Biochemist: The target is a Lactobacillus arylesterase: MKKITLFGDSIFNAYQNGCDTTVITDGLIKALNCPVENLSISGATTVEAMDRLNRIDPNSELVILEFGTNDAASAWGIELEKYQTNLEKIIASIGAERMIITGLSYPDPNNEEINRYYGAKRIRQYNQAAKKAATSKNIPFVNLVAAFANLKDISSYYLEDGQHLTDKGNQLLISILLKAIKEKLQ

The starting minibinder is: MKKKKLSEESKIVITNRLFVYAVFLEDGDKVPPDKGTMKRLVDDAEEHGLLKEDSEKVRKAIRIIKKFL

The predicted pose of the binder on its target:
């Protein structure tokens, strides 16, 4: 089986307490028994993602794209139209036929501080833009917003910052990605 | 050693984020919570410098943020 590339933000880097970890990458390698390269950029918007496009291996069988949460940040984000344009450029560069696109990560709705800067309304708005970009090119879309918003005891999946995942949250993300990868590669 | 190459657009995004974080920290806001992102942004800004005449403002923002790292 050929290589899979992860290309997202801190969520794909399994960021915890100031550090990127390899939890997502290692979980996928173990379950799929194939190489997984993680080119994700913690904290990045689609603007920063475009700087790294040239590092994506043209021979990777699958590229999983996960950007938009930082674009949706109220105080330091990227305008919606720019986010949409950037997604189109990223898809054109990578090639739609080898892609899966995830939606945005969904901050803990019970954390008032994180919601001031990553508000549910903007998160859903940008998530819809990501979904539209994916479906317009027949790219499988993984709706992380829906997957996390419907969780029982949702706060248990987040660290104290209300944004980054606990080990429990990372295991759920691995399972969601595995399902999408297996469906794409069947 | 190969250094990360940043576009002009990325430098603008990083600069704006540094300003916003510095303002929040000086005002005693409980956000931003993410020291790792702040450190990465500071490192990128120091490696690549500023885009234009905002360089003194960026240096001040970096000094403020470093007090919290």
């Amino acid at each position: 089986m050929k290589k899979i590339t992860l290309f997202g933000d801190s969520i794909f880097n399994a960021y915890q307490n100031g550090c990127d970890t390899t939890v997502i990458t290692d979980g996928l390698i173990k379950a799929l028994n194939c190489p997984v390269e993680n080119l994700s950029i913690s904290g990045a918007t689609t603007v920063e993602a475009m700087d790294r496009l040239n590092r994506i291996d043209p021979n990777s069988e699958l590229v999983i794209l996960e950007f938009g949460t930082n674009d949706a940040a109220s105080a330091w984000g990227i305008e919606l139209e720019k986010y949409q344009t950037n997604l189109e450029k990223i898809i054109a560069s990578i090639g739609a036929e080898r892609m899966i696109i995830t939606g945005l990560s969904y901050p803990d709705p019970n954390n008032e501080e994180i919601n001031r800067y990553y508000g549910a309304k903007r998160i859903r708005q940008y998530n819809q833009a990501a979904k539209k970009a994916a479906t317009s090119k027949n790219i499988p879309f993984v709706n992380l917003v829906a997957a996390f918003a419907n969780l029982k005891d949702i706060s248990s999946y987040y660290l104290e910052d209300g944004q980054h995942l606990t080990d429990k949250g990372n295991q759920l993300l691995i399972s969601i990605l595995l399902k999408a990868i297996k469906e794409k590669l069947q | 050693m190969k250094k990360k190459k940043l576009s002009e657009e990325s430098k603008i995004v990083i600069t704006n984020r540094l300003f916003v974080y510095a303002v929040f920290l000086e005002d005693g806001d409980k956000v931003p919570p993410d020291k790792g992102t702040m450190k990465r942004l500071v490192d990128d800004a120091e490696e690549h410098g500023l885009l234009k005449e905002d360089s003194e403002k960026v240096r001040k923002a970096i000094r403020i943020i470093k007090k919290f790292l």

Structural biologist: All the structures and outcomes we discuss are computed predictions, not measurements.

Biochemist: What does I14R do to the binder?

Structural biologist: It is predicted to bind better and becomes the template for further mutations. In helix 1, Ile14 only grazes the target's Glu48, whereas arginine lies against it and forms a salt bridge. That charge pairing plausibly helps, though contacts elsewhere also rearrange.

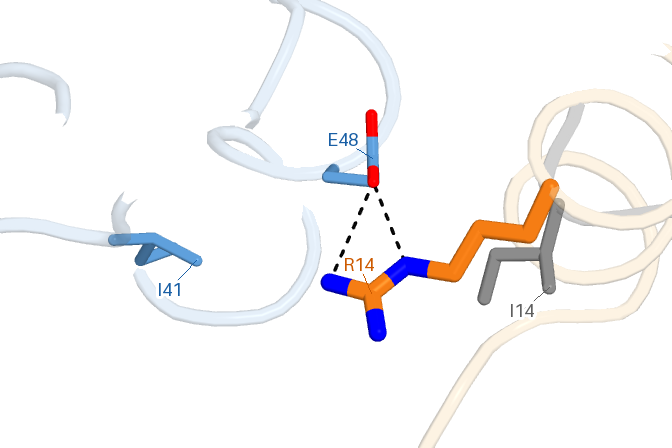
I14R beside target Ile41 and Glu48, with the old side chain gray, the new one orange and target residues blue. Here and below, any dashes link polar atoms that lie close in one sampled model; a bond that most other predictions lack is treated as absent in the text.

Biochemist: What about K2Q, L6N, R17I and V31I together?

Structural biologist: This mutant is predicted to bind far worse, with no reliable placement on the target. In the template, Arg17 hydrogen-bonds to the backbone of target Gly43 and rests on Trp76, while the other three positions, all in loops, make little or no contact. Isoleucine cannot supply that bond, but no single mutation can be blamed.

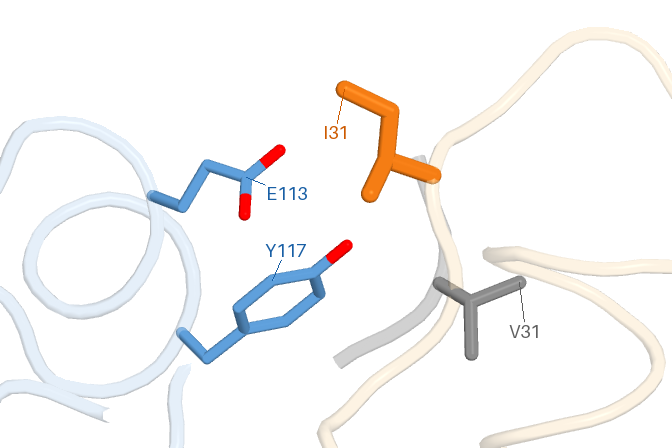
V31I near target Glu113 and Tyr117, with the mutant overlaid on the template's pose.

Biochemist: And K4V, R14V, R17Q and V31F?

Structural biologist: That set is predicted to bind better and is carried forward. The pose shifts, and two loop positions that had only brushed the target now engage it: Val4 against its Arg52 and Arg55, and Phe31 against its Glu113, Glu160 and Asp161. In helix 1, Val14 still touches target Glu48 without the salt bridge, and Gln17 keeps target Trp76 but loses the Gly43 bond. Added packing may outweigh those polar losses, though the four effects cannot be separated.

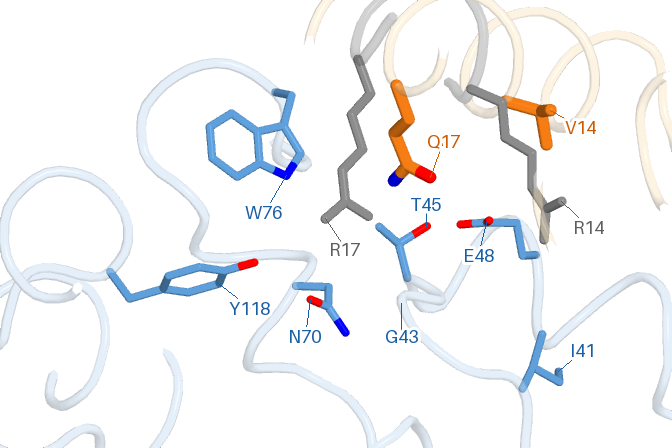
R17Q and R14V among target Ile41, Gly43, Thr45, Glu48, Asn70, Trp76 and Tyr118.

Biochemist: How does I12E fare?

Structural biologist: Predicted binding is about the same, so the template stays. Neither isoleucine nor glutamate at this helix 1 position keeps contact with the target, which may be why the added charge matters little.

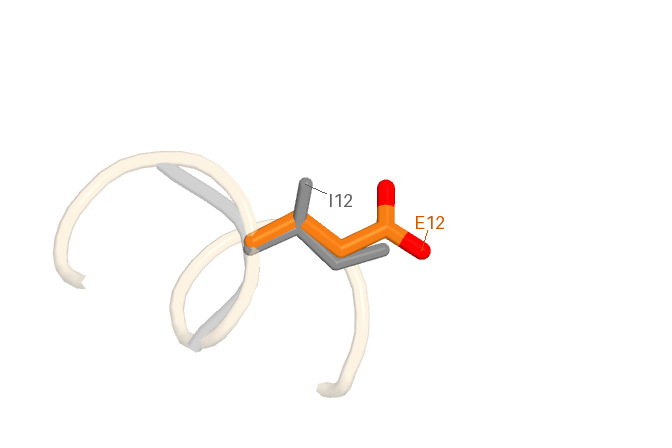
I12E, with no target residue near enough to draw.

Biochemist: What happens with E9W, S10Q, G36K and L41Y?

Structural biologist: They are predicted to make binding far worse, and no dependable pose emerges. The template's Glu9 leans on target Val47 and pairs with Lys82, while its Ser10 hydrogen-bonds to target Asp51. Tryptophan removes the charge, and glutamine may be too long for that bond. In helix 2, Gly36 and Leu41 only skim the target, but larger replacements could crowd it.

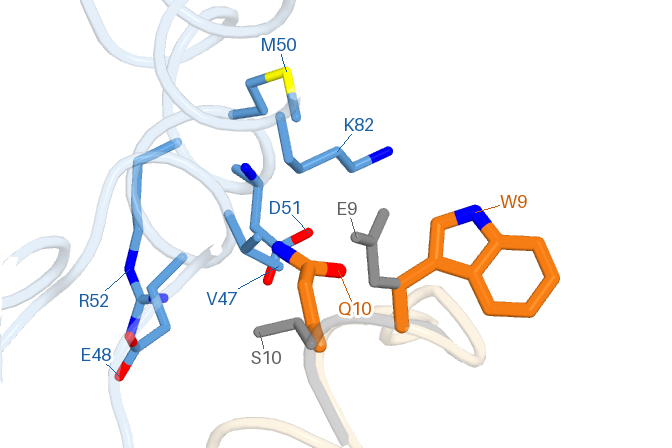
E9W and S10Q overlaid on the template's pose, near target Val47, Asp51 and Lys82.

Biochemist: What about V4F, K35Y, R40K and L41I?

Structural biologist: This combination is predicted to bind far worse. In helix 2, Arg40 hydrogen-bonds to the backbones of target Ser42 and Gly43; lysine keeps the Gly43 bond and a salt bridge to Glu48, but loses Ser42. Binder Tyr35 loses the backbone hydrogen bond that Lys35 makes to target Tyr15. The binder's Phe4 adds contact with target Asp51, while its Ile41 makes no lasting contact. The lost hydrogen bonds are plausible causes.

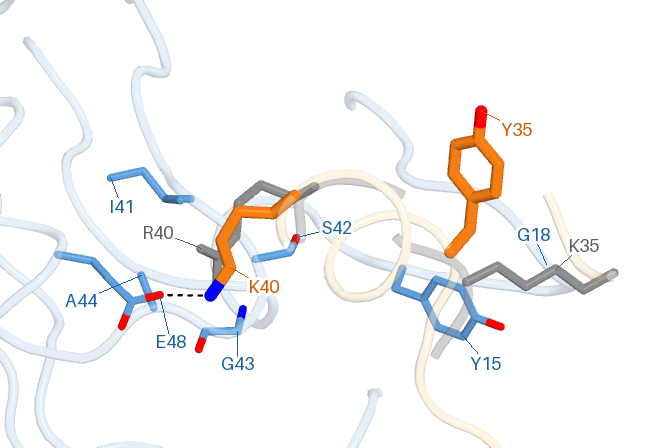
R40K and K35Y with target Tyr15, Gly18, Ser42, Gly43 and Glu48.

Biochemist: And Y21F, F24L, D29S and I62V?

Structural biologist: This mutant is predicted to bind better and becomes the template. In helix 1, Phe21 rests on target Trp76 as tyrosine did, suggesting the hydroxyl is dispensable. Binder Leu24 keeps target Tyr117 but gives up Trp76. Loop residue Ser29 now just reaches that same tyrosine, and position 62 in helix 3 stays out of the interface. These contacts don't readily explain the gain.

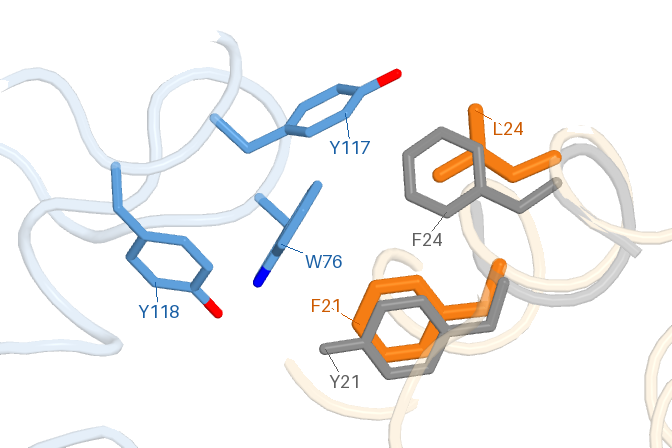
F24L and Y21F beside target Trp76, Tyr117 and Tyr118.

Biochemist: What does K3N do?

Structural biologist: It leaves predicted binding essentially unchanged and is not kept. Either side chain in this loop only brushes target Asn54. Binder Val4 loses its contact with target Arg55, apparently at little cost.

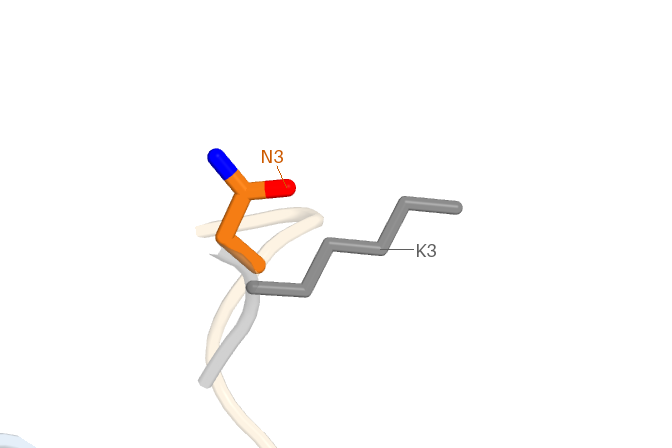
K3N, with no target residue within drawing range.

Biochemist: And R40K alone?

Structural biologist: It is predicted to bind far worse. Lysine retains the salt bridge to target Glu48 and lies against Gly43 and Ala44, but loses the Ile41 contact and both backbone hydrogen bonds. Other contacts shift too. Arginine's flat guanidinium group can donate hydrogen bonds across a wider span than lysine's amine, so charge alone seems insufficient. This mutation may also account for much of the earlier loss in the set containing it.

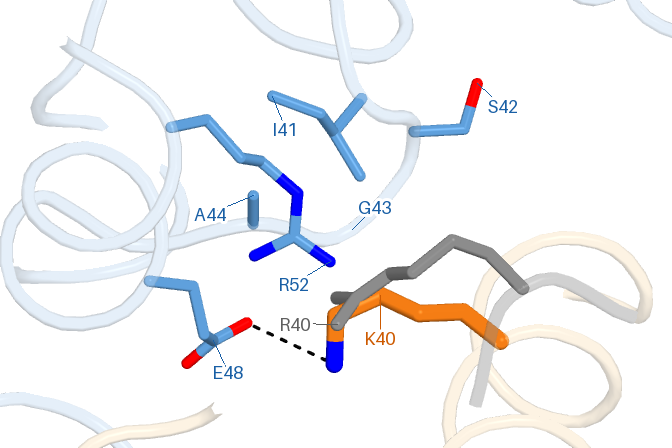
R40K among target Ile41, Ser42, Gly43, Ala44, Glu48 and Arg52.

Biochemist: How does F19I turn out?

Structural biologist: It is predicted to bind about as well as the template, which stands. Neither residue at this helix 1 position engages the target, and the swap preserves hydrophobic character.

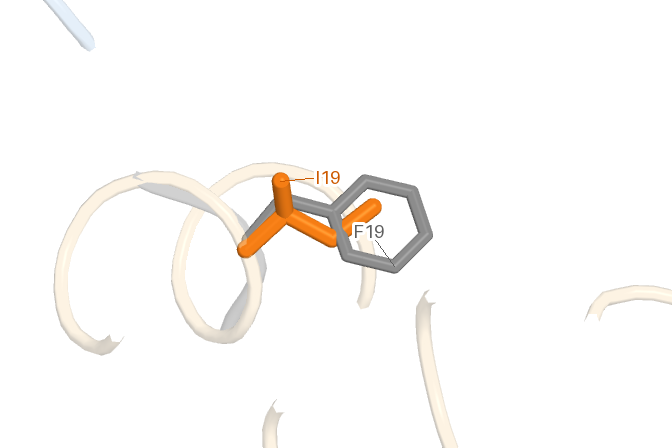
F19I, with no target residue close enough to show.

Biochemist: What about E9M, F31W, G36R and D44Q?

Structural biologist: Binding is predicted to be far worse, without a trustworthy pose. The mutations remove the charges behind two salt bridges, binder Glu9 to target Lys82 and binder Asp44 to target Arg52. The template's Phe31 nestles among target Glu113, Ile114, Tyr117 and Tyr118, where tryptophan may be too large, and arginine adds considerable bulk at binder position 36. Any of these could contribute.

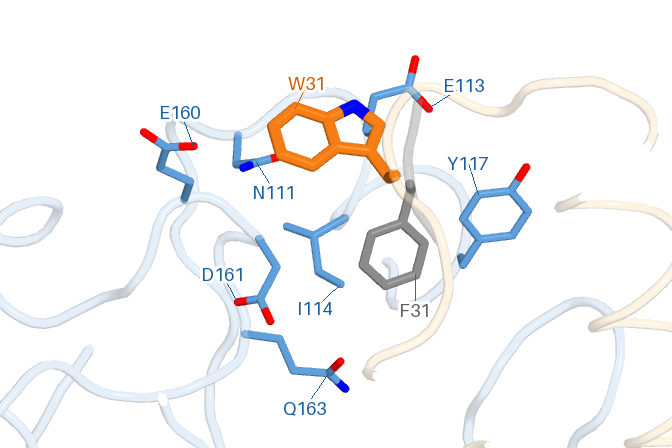
F31W overlaid on the template's pose, with target residues including Glu113, Ile114 and Tyr117.

Biochemist: And K2R, E9I, D34P and G36V?

Structural biologist: That mutant is also predicted to bind far worse, and its position is uncertain. In the template's loops, Lys2 touches target Asn54, and Asp34 sits against target Tyr15 and His164. Proline restricts the backbone, and valine is bulkier and less flexible than glycine, so they might distort the approach to helix 2. Isoleucine also cannot replace the salt bridge of binder Glu9.

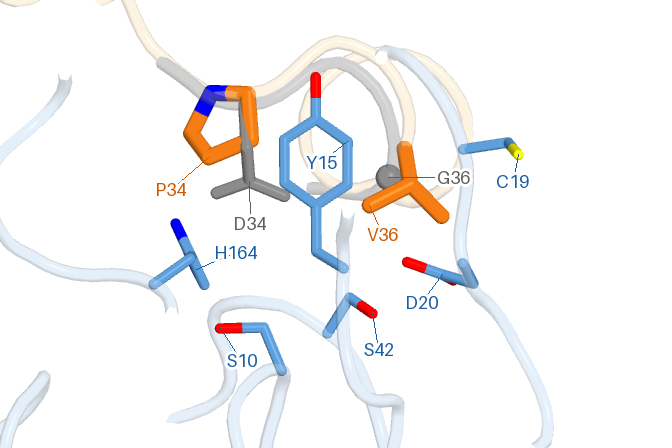
D34P and G36V overlaid on the template's pose, near target Tyr15, Asp20, Ser42 and His164.

Biochemist: What comes of K2H, V4D, E9I and T37H?

Structural biologist: Predicted binding is far worse, with no convincing docked arrangement. In helix 2, the template's Thr37 fits against target Ser42 and Gly43 and hydrogen-bonds to the latter's backbone, a fit histidine may not reproduce. Binder Glu9 is lost again, and changing Lys2 and Val4 could disturb packing on target Asn54, Arg52 and Arg55.

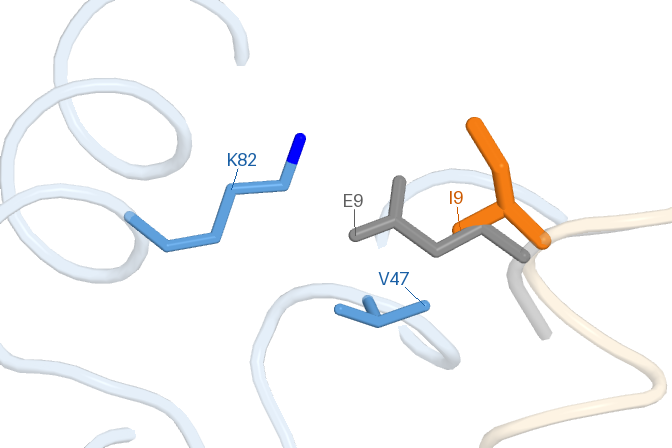
E9I overlaid on the template's pose, beside target Val47 and Lys82.

Biochemist: What does V23A do?

Structural biologist: The prediction hardly moves, so valine stays. Neither side chain at this helix 1 position has a persistent target contact, so trimming it probably takes nothing from the interface.

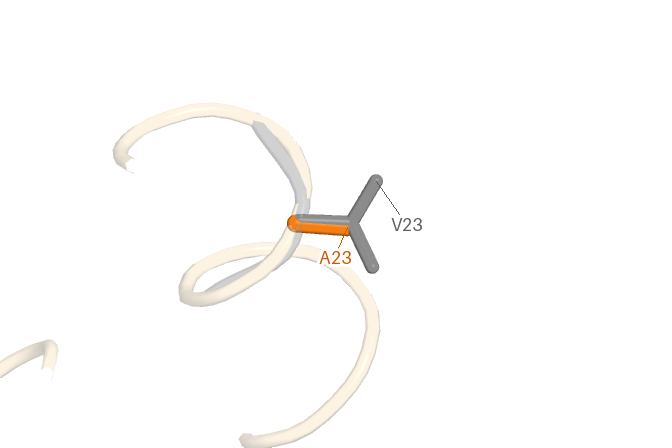
V23A, with no target residue near enough to include.

Biochemist: And D27N?

Structural biologist: It is predicted to bind much as the template does and is not adopted. It removes a negative charge from helix 1, at a position where neither residue holds on to the target.

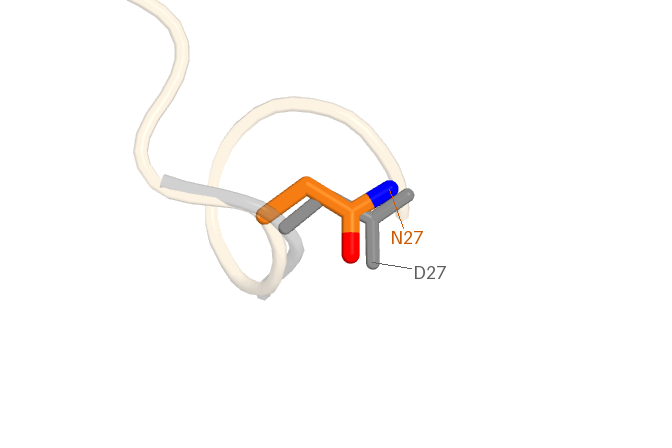
D27N, with no target residue close enough to appear.

Biochemist: Which design comes out best overall?

Structural biologist: The one carrying K4V, I14V, R17Q, Y21F, F24L, D29S, V31F and I62V. It is predicted to bind far better than the start, with a confidently modelled interface. Its sequence is: MKKVKLSEESKIVVTNQLFVFAVLLEDGSKFPPDKGTMKRLVDDAEEHGLLKEDSEKVRKAVRIIKKFL

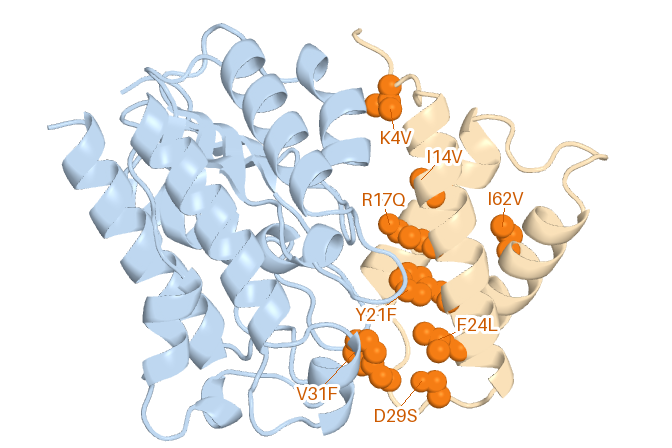
The final complex, with the target pale blue, the binder pale orange and side chains that differ from the start as orange spheres.

Biochemist: So what does this target want from a binder?

Structural biologist: The predictions most clearly favor arginine at binder position 40, reaching the backbones of target Ser42 and Gly43 while pairing with Glu48. Along helix 1, they favor hydrophobic side chains: Val13 on target Val47, Val20 and Phe21 on target Trp76, and Leu24 on target Tyr117. Binder Val14 and Gln17 add packing without needing a charge. The loops supply Val4 against the target's Arg52 and Arg55, and aromatic Phe31 by its Ile114 and Tyr117, though both arrive within a group of mutations.

The best design also keeps small hydroxyl residues, Ser7 and Ser10 for target Asp51 and Thr37 for target Gly43, and the acids Glu9 and Asp44 for target Lys82 and Arg52. Binder positions 3, 12, 19, 23 and 27 each tolerate the one change tried. The predictions argue against lysine at 40 and, more tentatively, against removing Glu9 or enlarging Gly36: every mutant doing either fares far worse, but always alongside other mutations.